Designing an antibody Fv against a bacterial putative endonuclease

The target is a putative endonuclease from bacteria: MRNWYIYLLRCKDNSLYTGITTDVERRFKEHKEGKGAKYTKAKGVINIEKIFSVENKSTALKLEYKIKKLTKKYKEILIKYDKSIVDFFS

The starting Fv, with each chain numbered sequentially: VH: QVQLVQSGAEVKKPGASVKVSCKASGYGASLHYINWVRQAPRQGLEWMGMIFPLSSGTRYAQKFKDRVTMTRDTSTSTVYMELSSLRSEDTAVYYCARNKQYNPASPPGYWGQGTLVTVSS VL: DIVMTQTPLSLSVTPGQPASISCRSSESLLLLFDYSLLYWYLHKPGQPPQLLIYLTSNRASGVPDRFSGSGSGTDFTLKISRVEAEDVGVYYCMQSFKDPHTFGGGTKVEIK

Backbone model:
């Protein structure tokens, strides 16, 4: 069994980057070293603001897509949301 | 089973520093924020700040910002809270507390046993 | 800072009788609709604080159903429908909407 995670990173320009992974620690290190994504390499990474665990990759991909479509305001709400990520979008 | 174990009680003089440790039991995921909360005698609970162990990223209450440092040791699953320039009003029980969920707004749900720090001349 | 004001400061309650504790925040804690970042803790002597209620009205695991939370925005209430001896301690509301996270001043509940 392998958990999938959705994570939101705070960038130096105060933006939020969304990604998925099976290993948050490894992926965060990659982002910090400029080896993660073009966006986070260009912007710089401060910290992780939110992590959600989900059961499989398909769910992670679907939710990642939905999160990326959110406005900044709703991403800021999402990082404070202390219930199921599925409930957030219902 | 989540368990947080803190270092033992300390007696300090005014002007000194104290460093309290908090170790999560078991091989720990570093994915949950750890808060530090204190309670002075006959007082309420006071949030001092939090650390995200994975990144060592911190947030400090403004009241403590110039005197508190929170750190982690990646090899031992241990976080530390150091409070400098101690005064008698810093006498308190200091708690570490892990959030129940992965975000900073999640409530602390798992608490260490507390560490009494006494500041007296 | 968001100031959390609790009333009363103390309650002395006959076993089996209800208790009600009020918490008012100086700023709205509302994140969405009825989703406020307000929590309740019980601090018993010799123990760490215990989470009772999260997100205004949700009981934490293992918390008896005689505990209920309500409110929204700035005004919140914790109710104990029938106070038992094990409920003695100091109750705190707490907000995580804004840094610093802040607690109310506490309400001491005693059995008379």
């Amino acid at each position: 069994m392998r958990n999938w995670y959705i994570y939101l990173l705070r960038c130096k320009d105060n933006s939020l980057y969304t990604g998925i992974t099976t290993d948050v620690e490894r992926r965060f290190k990659e982002h910090k070293e400029g080896k993660g994504a073009k966006y986070t390499k260009a912007k710089g990474v401060i910290n992780i603001e939110k992590i959600f665990s989900v059961e499989n990759k398909s769910t992670a991909l679907k939710l990642e897509y939905k999160i990326k479509k959110l406005t900044k305001k709703y991403k800021e709400i999402l990082i404070k949301y202390d219930k199921s990520i599925v409930d957030f979008f219902s | 089973q989540v368990q947080l174990v803190q270092s033992g009680a300390e007696v300090k003089k005014p002007g000194a520093s104290v460093k309290v440790s908090c170790k999560a039991s078991g091989y720990g995921a570093s994915l949950h924020y750890i808060n530090w909360v204190r309670q002075a005698p006959r007082q309420g609970l006071e949030w001092m700040g939090m650390i995200f162990p994975l990144s060592s990223g911190t947030r400090y209450a403004q009241k403590f910002k110039d005197r508190v440092t929170m750190t982690r040791d990646t090899s031992t699953s241990t976080v530390y809270m150091e409070l400098s320039s101690l005064r008698s009003e810093d006498t308190a029980v200091y708690y570490c507390a892990r959030n129940k969920q992965y975000n900073p707004a999640s409530p602390p749900g798992y608490w260490g046993q507390g560490t009494l720090v006494t500041v007296s001349s | 800072d968001i100031v959390m004001t609790q009333t009363p400061l103390s309650l002395s309650v006959t076993p089996g009788q209800p208790a009600s504790i009020s918490c008012r925040s100086s700023e709205s804690l509302l994140l969405l609709f009825d989703y406020s970042l307000l929590y309740w803790y019980l601090h018993k002597p010799g123990q760490p604080p215990q989470l009772l209620i999260y997100l205004t009205s949700n009981r934490a695991s293992g918390v008896p159903d005689r505990f209920s939370g309500s409110g929204s925005g700035t005004d919140f209430t914790l109710k104990i429908s029938r106070v038992e001896a094990e409920d003695v301690g100091v109750y705190y509301c707490m907000q995580s909407f804004k840094d610093p996270h802040t607690f109310g001043g506490g309400t001491k509940v005693e059995i008379k």

Every structure and binding effect described here is computed, and none is measured.

Problem: Is the variant with heavy-chain P104K and light-chain Y35E a poorer binder than the starting design, our first reference?

Solution: No, it is predicted to bind better and becomes the reference. Heavy-chain P104 only grazes target E49, whereas lysine forms a salt bridge with it. Light-chain E35 still rests against target Y81 and K83 but loses the tyrosine's hydrogen bonds to the D82 and K83 backbone. The new charge pair may help, although this trial cannot separate the two replacements.

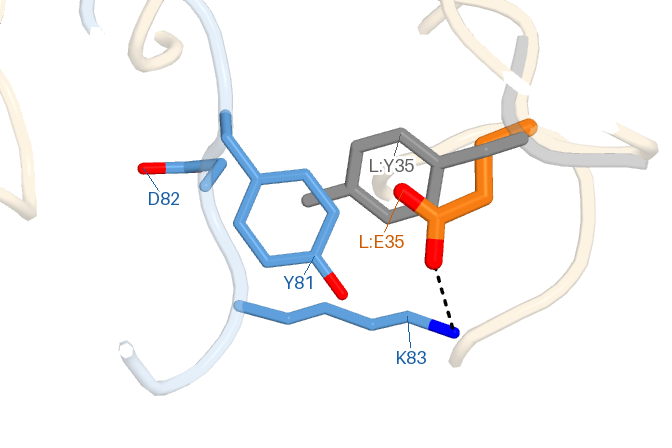
Light-chain Y35E beside target Y81, D82 and K83, with the old side chain gray, the new one orange and target residues blue. Each close-up shows one of several predicted models, with close polar atoms joined by dashes; some don't hold up in repeat predictions, and the text doesn't count them.

Problem: Would ordering heavy-chain G28R give us a better binder than we have now?

Solution: No, the prediction is an equivalent binder, so the reference stays. Neither glycine nor arginine makes a lasting contact with the target here, which suggests that a charge without a partner adds little.

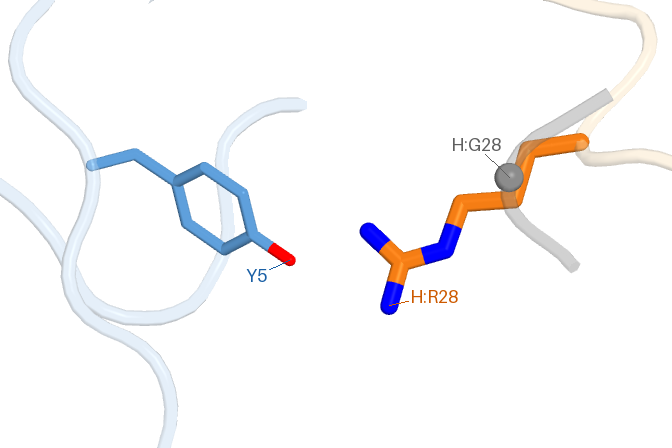
Heavy-chain G28R, shown with target Y5.

Problem: Would light-chain L37Y make the binder better?

Solution: Probably not; it looks far worse in the model and is dropped. Leucine lies against target K80. Tyrosine keeps that contact and adds a hydrogen bond to the K80 backbone, so the contacts do not explain the loss. The ring may simply be too bulky for this position.

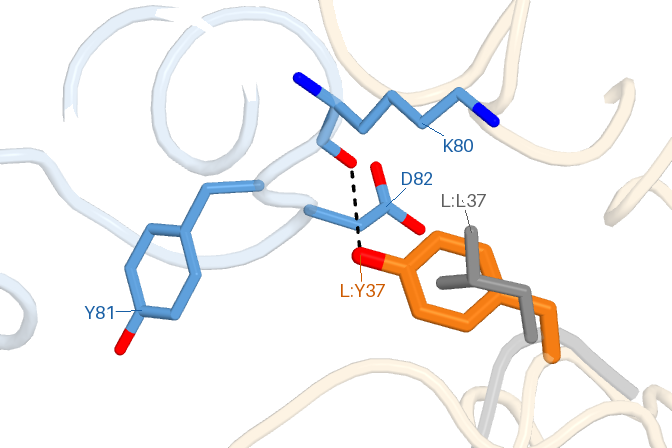
Light-chain L37Y with target K80, Y81 and D82.

Problem: Suppose someone swaps in light-chain L37A. Is that an upgrade for binding?

Solution: No, it is predicted to be more of a wash, and leucine stays. Alanine gives up the contact with target K80, while heavy-chain CDR-H2 picks up contacts elsewhere. The leucine's contact therefore seems dispensable.

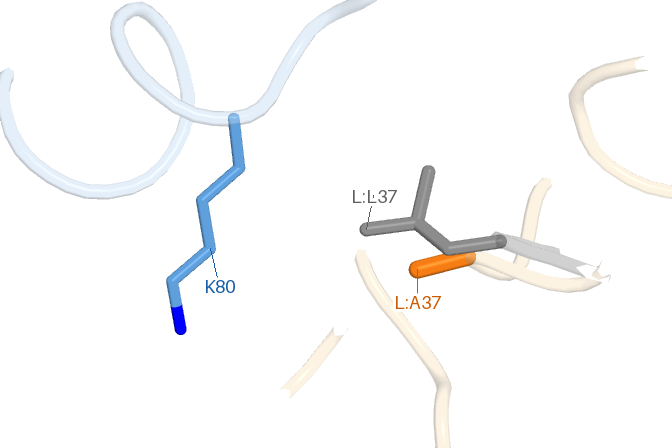
Light-chain L37A with target K80.

Problem: With heavy-chain P107N and light-chain L32P, would you call the result a stronger or weaker binder?

Solution: Far weaker, by prediction, so neither is kept. Heavy-chain residue 107 only brushes target D82 either way. Light-chain L32, in CDR-L1, covers target I77, Y81 and F88, while proline reaches only I77, although neighbouring light-chain F33 takes up F88. Poorer coverage of this hydrophobic patch is a plausible cause, but adding or removing a proline could also reshape either loop.

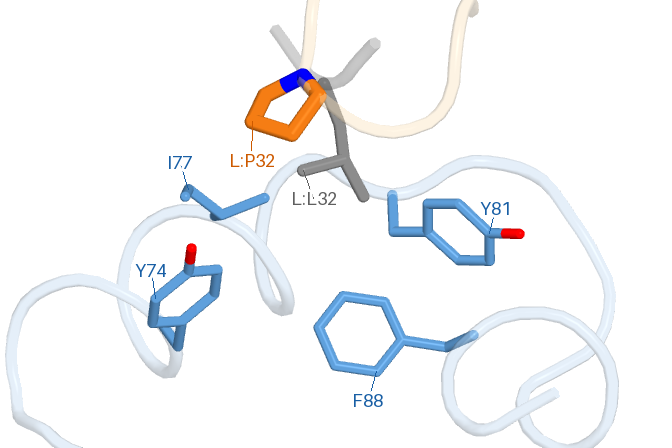
Light-chain L32P with target Y74, I77, Y81 and F88.

Problem: Is the variant with heavy-chain Y33K, S56T and K104H plus light-chain L31E a poorer binder than the reference?

Solution: Yes, it is computed to be far poorer and is set aside. In the heavy chain, K33 keeps the hydrogen bond to the backbone of target E49 but loses that to I48, and H104 loses the E49 salt bridge, while T56 settles against target F28 and N47. Light-chain L31 touches target I77, K80 and Y81, but glutamate retains only I77. A charge probably suits that largely nonpolar surface badly, though any of the four replacements could contribute.

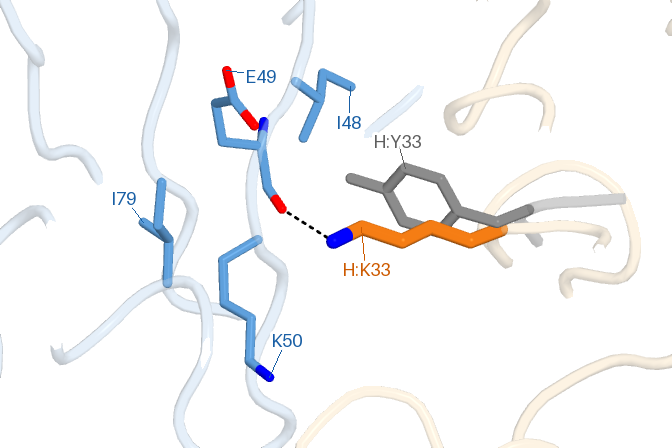
Heavy-chain Y33K with target I48, E49, K50 and I79.

Problem: Would ordering light-chain L37P get us a better binder?

Solution: No, a worse one is predicted, and the reference stands. Proline loses the contact with target K80, but so does alanine, at no evident cost. Proline's constrained backbone may instead disturb the neighbouring loops, which would fit the loss of the salt bridge between heavy-chain K104 and target E49.

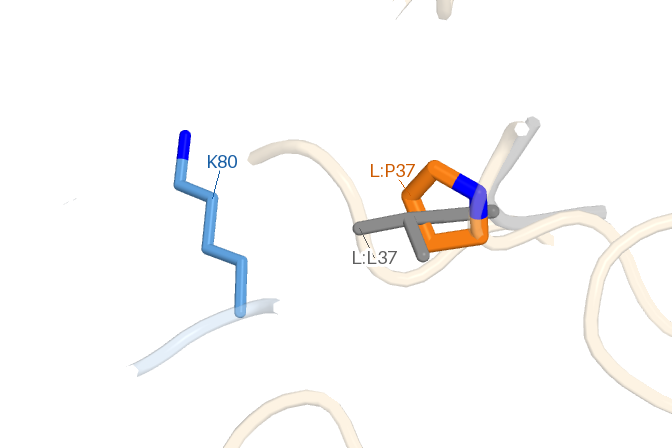
Light-chain L37P with target K80.

Problem: Would heavy-chain G28R, G57H, N103L and P107A together improve the binder?

Solution: Probably, yes; predicted binding improves, and all four enter the reference. R28 now forms a salt bridge with target E25, and H57 lies against target I46 and N47, where glycine hardly reaches N47. L103 trades a hydrogen bond to target D82 for packing against E49 as well as K50, while A107 makes no stable contact. The whole pose shifts, which may explain why the arginine finds a partner here but not when introduced alone. No single replacement can take the credit.

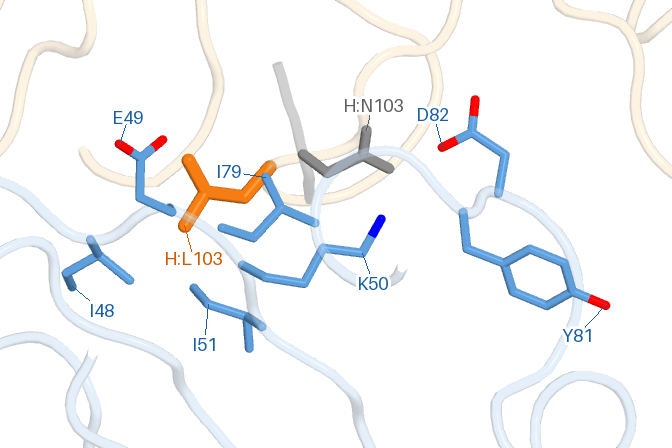
Heavy-chain N103L with target I48, E49, K50, I51, I79, Y81 and D82.

Problem: Suppose we swap in heavy-chain S55Y and A105T. Would that be an upgrade?

Solution: No, it is a large predicted downgrade, and both are dropped. Y55 still touches target F28 and N47, but hydrogen-bonds to the I48 backbone instead of N47. T105 gives up a backbone hydrogen bond to target D82 and engages K80. Meanwhile heavy-chain R28 and S30 lose their bonds to target E25, and heavy-chain Y33 its bond to N47. The larger side chains may be displacing CDR-H1.

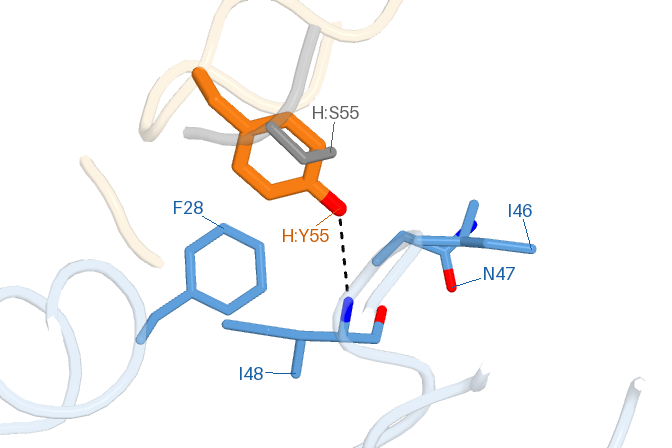
Heavy-chain S55Y with target F28, I46, N47 and I48.

Problem: If heavy-chain L31D and Y102V are made, is the result a stronger or weaker binder?

Solution: Much weaker in the prediction, so the reference is unchanged. Heavy-chain L31 rests on target V24 and E25, and heavy-chain Y102 on target I51. The variant cannot be placed reliably on the target, so its contacts are unknown. Aspartate might be repelled by E25, and valine might be too short to cover I51.

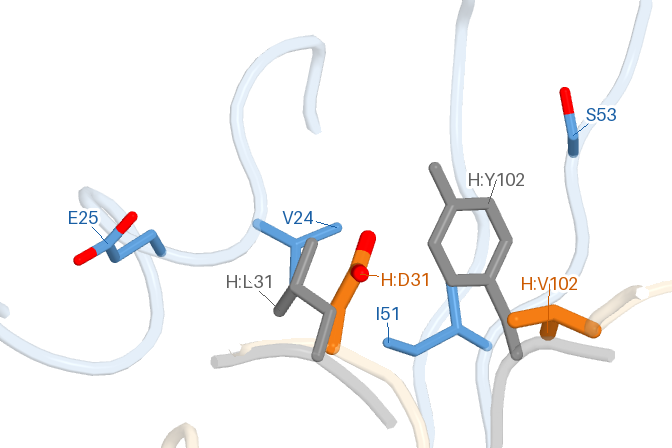
Heavy-chain L31D and Y102V with target V24, E25, I51 and S53.

Problem: Is the light-chain L32I variant a poorer binder than the reference?

Solution: No, it is modelled as a better binder and is carried forward. Isoleucine keeps the contacts with target I77, Y81 and F88 and adds Y74, while light-chain F33 gains contacts with target Y81 and F88. This lone replacement earns the credit, probably because its differently branched shape fits the aromatic-rich patch more closely.

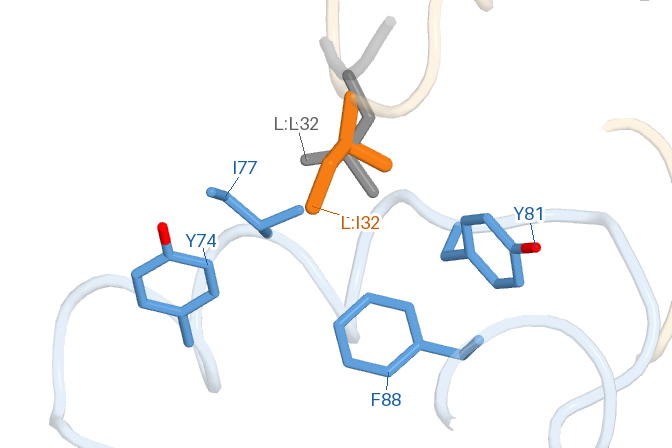
Light-chain L32I with target Y74, I77, Y81 and F88.

Problem: Would ordering heavy-chain H57Y and L103N give us a better binder than we now have?

Solution: No, an equivalent one is expected, and neither is adopted. Tyrosine covers target I46 and N47 just as histidine does, so either ring seems to serve. Heavy-chain L103, which in this reference lies against target F52 and S53, gives way to an asparagine against target K50.

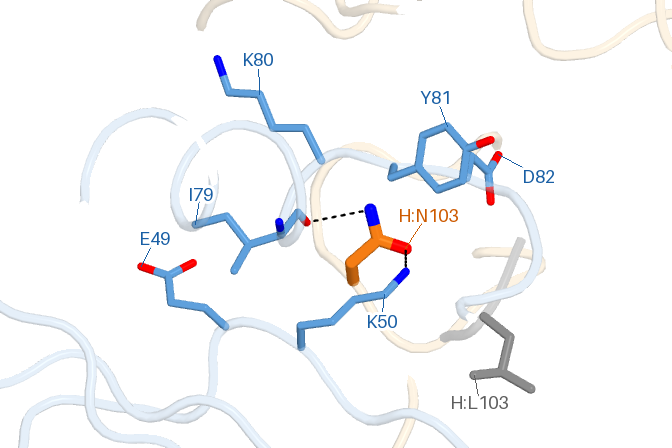
Heavy-chain L103N with target E49, K50 and I79 to D82, the old binder overlaid on the new pose.

Problem: Would heavy-chain S30T with L103N make the binder better?

Solution: Probably not; predicted binding looks unchanged, and the reference holds. Threonine preserves serine's hydrogen bond to target E25 and adds some packing there. N103 leaves target F52 and S53 to touch K50 and hydrogen-bond to D82. The exchanges appear to balance.

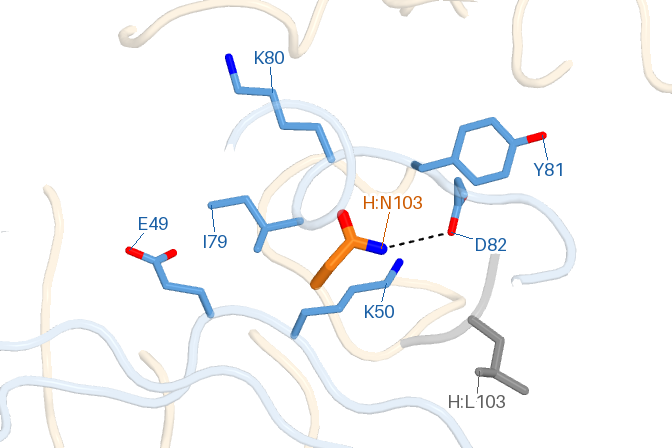
Heavy-chain L103N near target E49, K50 and I79 to D82, with the old binder superimposed on this variant's pose.

Problem: Suppose someone swaps in heavy-chain Q101N and K104P. Is that an upgrade for binding?

Solution: Yes, a predicted upgrade, and the pair joins the reference. Q101 has no steady partner, whereas the shorter asparagine sits against target D82 and hydrogen-bonds to it. K104 has by now lost its salt bridge and only skims D82, so returning to a proline that grazes target E49 probably costs little. The new bond may drive the gain, but the replacements are not tested separately.

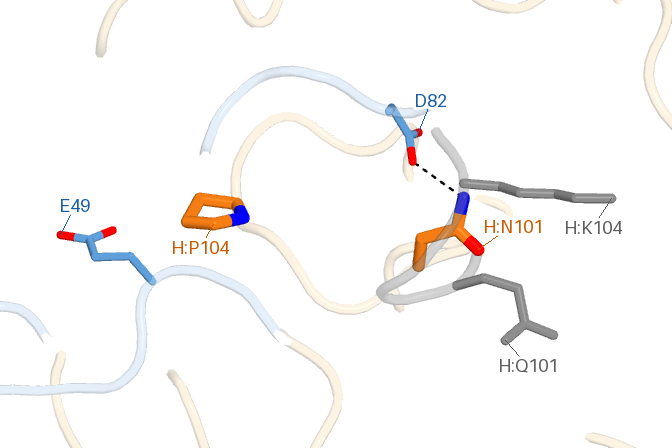
Heavy-chain Q101N and K104P with target E49 and D82.

Problem: With heavy-chain Y33T and S55Y, would you expect a stronger or weaker binder?

Solution: Far weaker, as computed, and both are discarded. In the reference, Y33 hydrogen-bonds to target N47 and the I48 backbone, while S55 touches target F28 and bonds to N47. No dependable binding geometry emerges for the variant. Threonine is probably too short to make the tyrosine's bonds, and S55Y again accompanies a large loss, though never on its own.

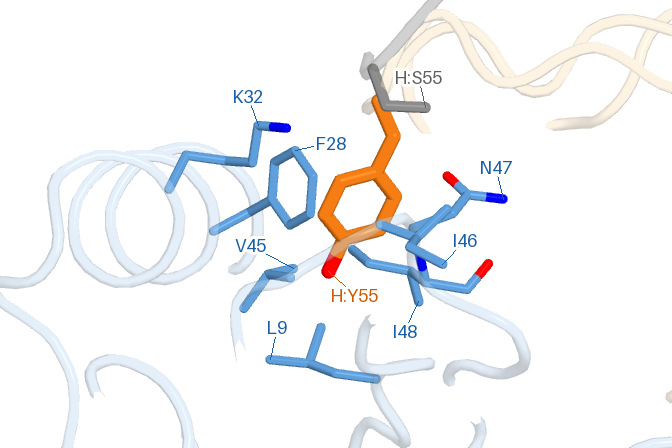
Heavy-chain S55Y with target F28, I46, N47, I48 and their neighbours, the variant overlaid on the earlier design's pose.

Problem: Is the variant with heavy-chain R28H and L103T a poorer binder than the reference?

Solution: Yes, it is predicted to be poorer and is not kept. Histidine, shorter and mostly uncharged, loses the salt bridge to target E25 and only brushes Y5. Threonine keeps the contact with target K50 and bonds to the I79 backbone, but gives up leucine's packing against K80 and D82. Either loss could matter.

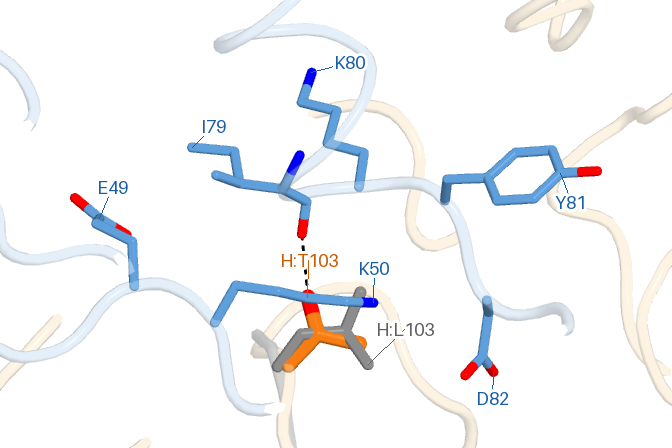
Heavy-chain L103T with target E49, K50 and I79 to D82.

Problem: Would ordering heavy-chain H57G and L103N with light-chain I32F and E35Q give us a better binder?

Solution: No, a far worse one is predicted, so the reference remains. Heavy-chain G57 scarcely reaches target N47, and heavy-chain N103 exchanges packing against target K50, K80 and D82 for a hydrogen bond to D82. Light-chain F32 keeps the hydrophobic patch and adds target F88. Light-chain Q35 loses the salt bridge to target K83, touching Y81 and bonding to the D82 backbone instead. The lost packing and charge pair may outweigh the gains, but no one replacement can be blamed.

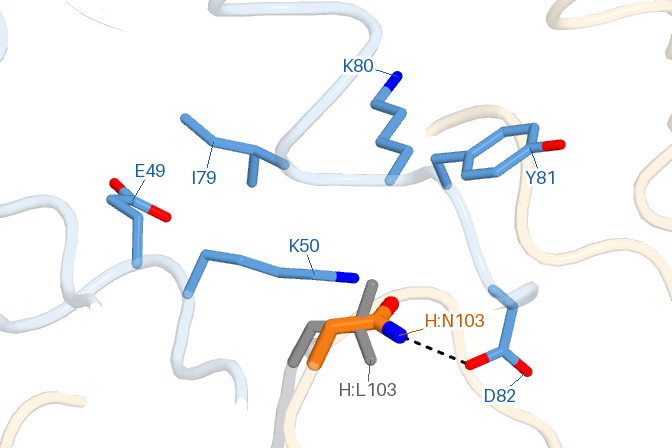
Heavy-chain L103N with target E49, K50 and I79 to D82.

The best design overall comes from the trial of heavy-chain Q101N and K104P, and is predicted to bind far better than the start, with a confidently modelled interface. It carries heavy-chain G28R, G57H, Q101N, N103L and P107A and light-chain L32I and Y35E, with heavy-chain position 104 back at proline.

Its sequence: VH: QVQLVQSGAEVKKPGASVKVSCKASGYRASLHYINWVRQAPRQGLEWMGMIFPLSSHTRYAQKFKDRVTMTRDTSTSTVYMELSSLRSEDTAVYYCARNKNYLPASAPGYWGQGTLVTVSS VL: DIVMTQTPLSLSVTPGQPASISCRSSESLLLIFDESLLYWYLHKPGQPPQLLIYLTSNRASGVPDRFSGSGSGTDFTLKISRVEAEDVGVYYCMQSFKDPHTFGGGTKVEIK

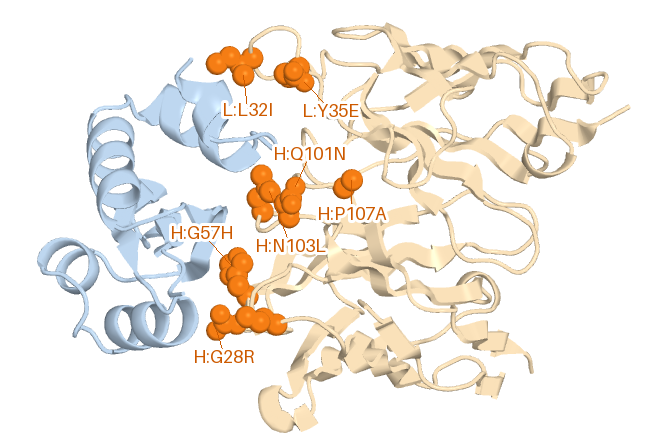
The final complex, with the target pale blue, the binder pale orange and side chains that differ from the start as orange spheres.

What does this target want from a binder? The predictions favor hydrophobic cover in two places. Aliphatic light-chain L31 and I32 share the patch around target Y74, I77 and Y81, with isoleucine at 32 the only gain traced to a single replacement. Heavy-chain L31 and aromatic Y102 cover target V24 and I51.

Around these patches, the favored design supplies polar partners: heavy-chain R28 and a hydroxyl at 30 for target E25, heavy-chain Y33 and a small S55 for target N47, heavy-chain N101 for target D82, and acidic light-chain E35 for target K83. A ring at heavy-chain 57 and leucine at 103 add packing, though asparagine at 103 is tolerated in some settings. These preferences rest on combined replacements and are less certain.

The predictions argue against tyrosine or proline at light-chain 37. More tentatively, they disfavor proline at light-chain 32, an acid at position 31 of either antibody chain, tyrosine at heavy-chain 55, and loss of the tyrosines at heavy-chain 33 and 102.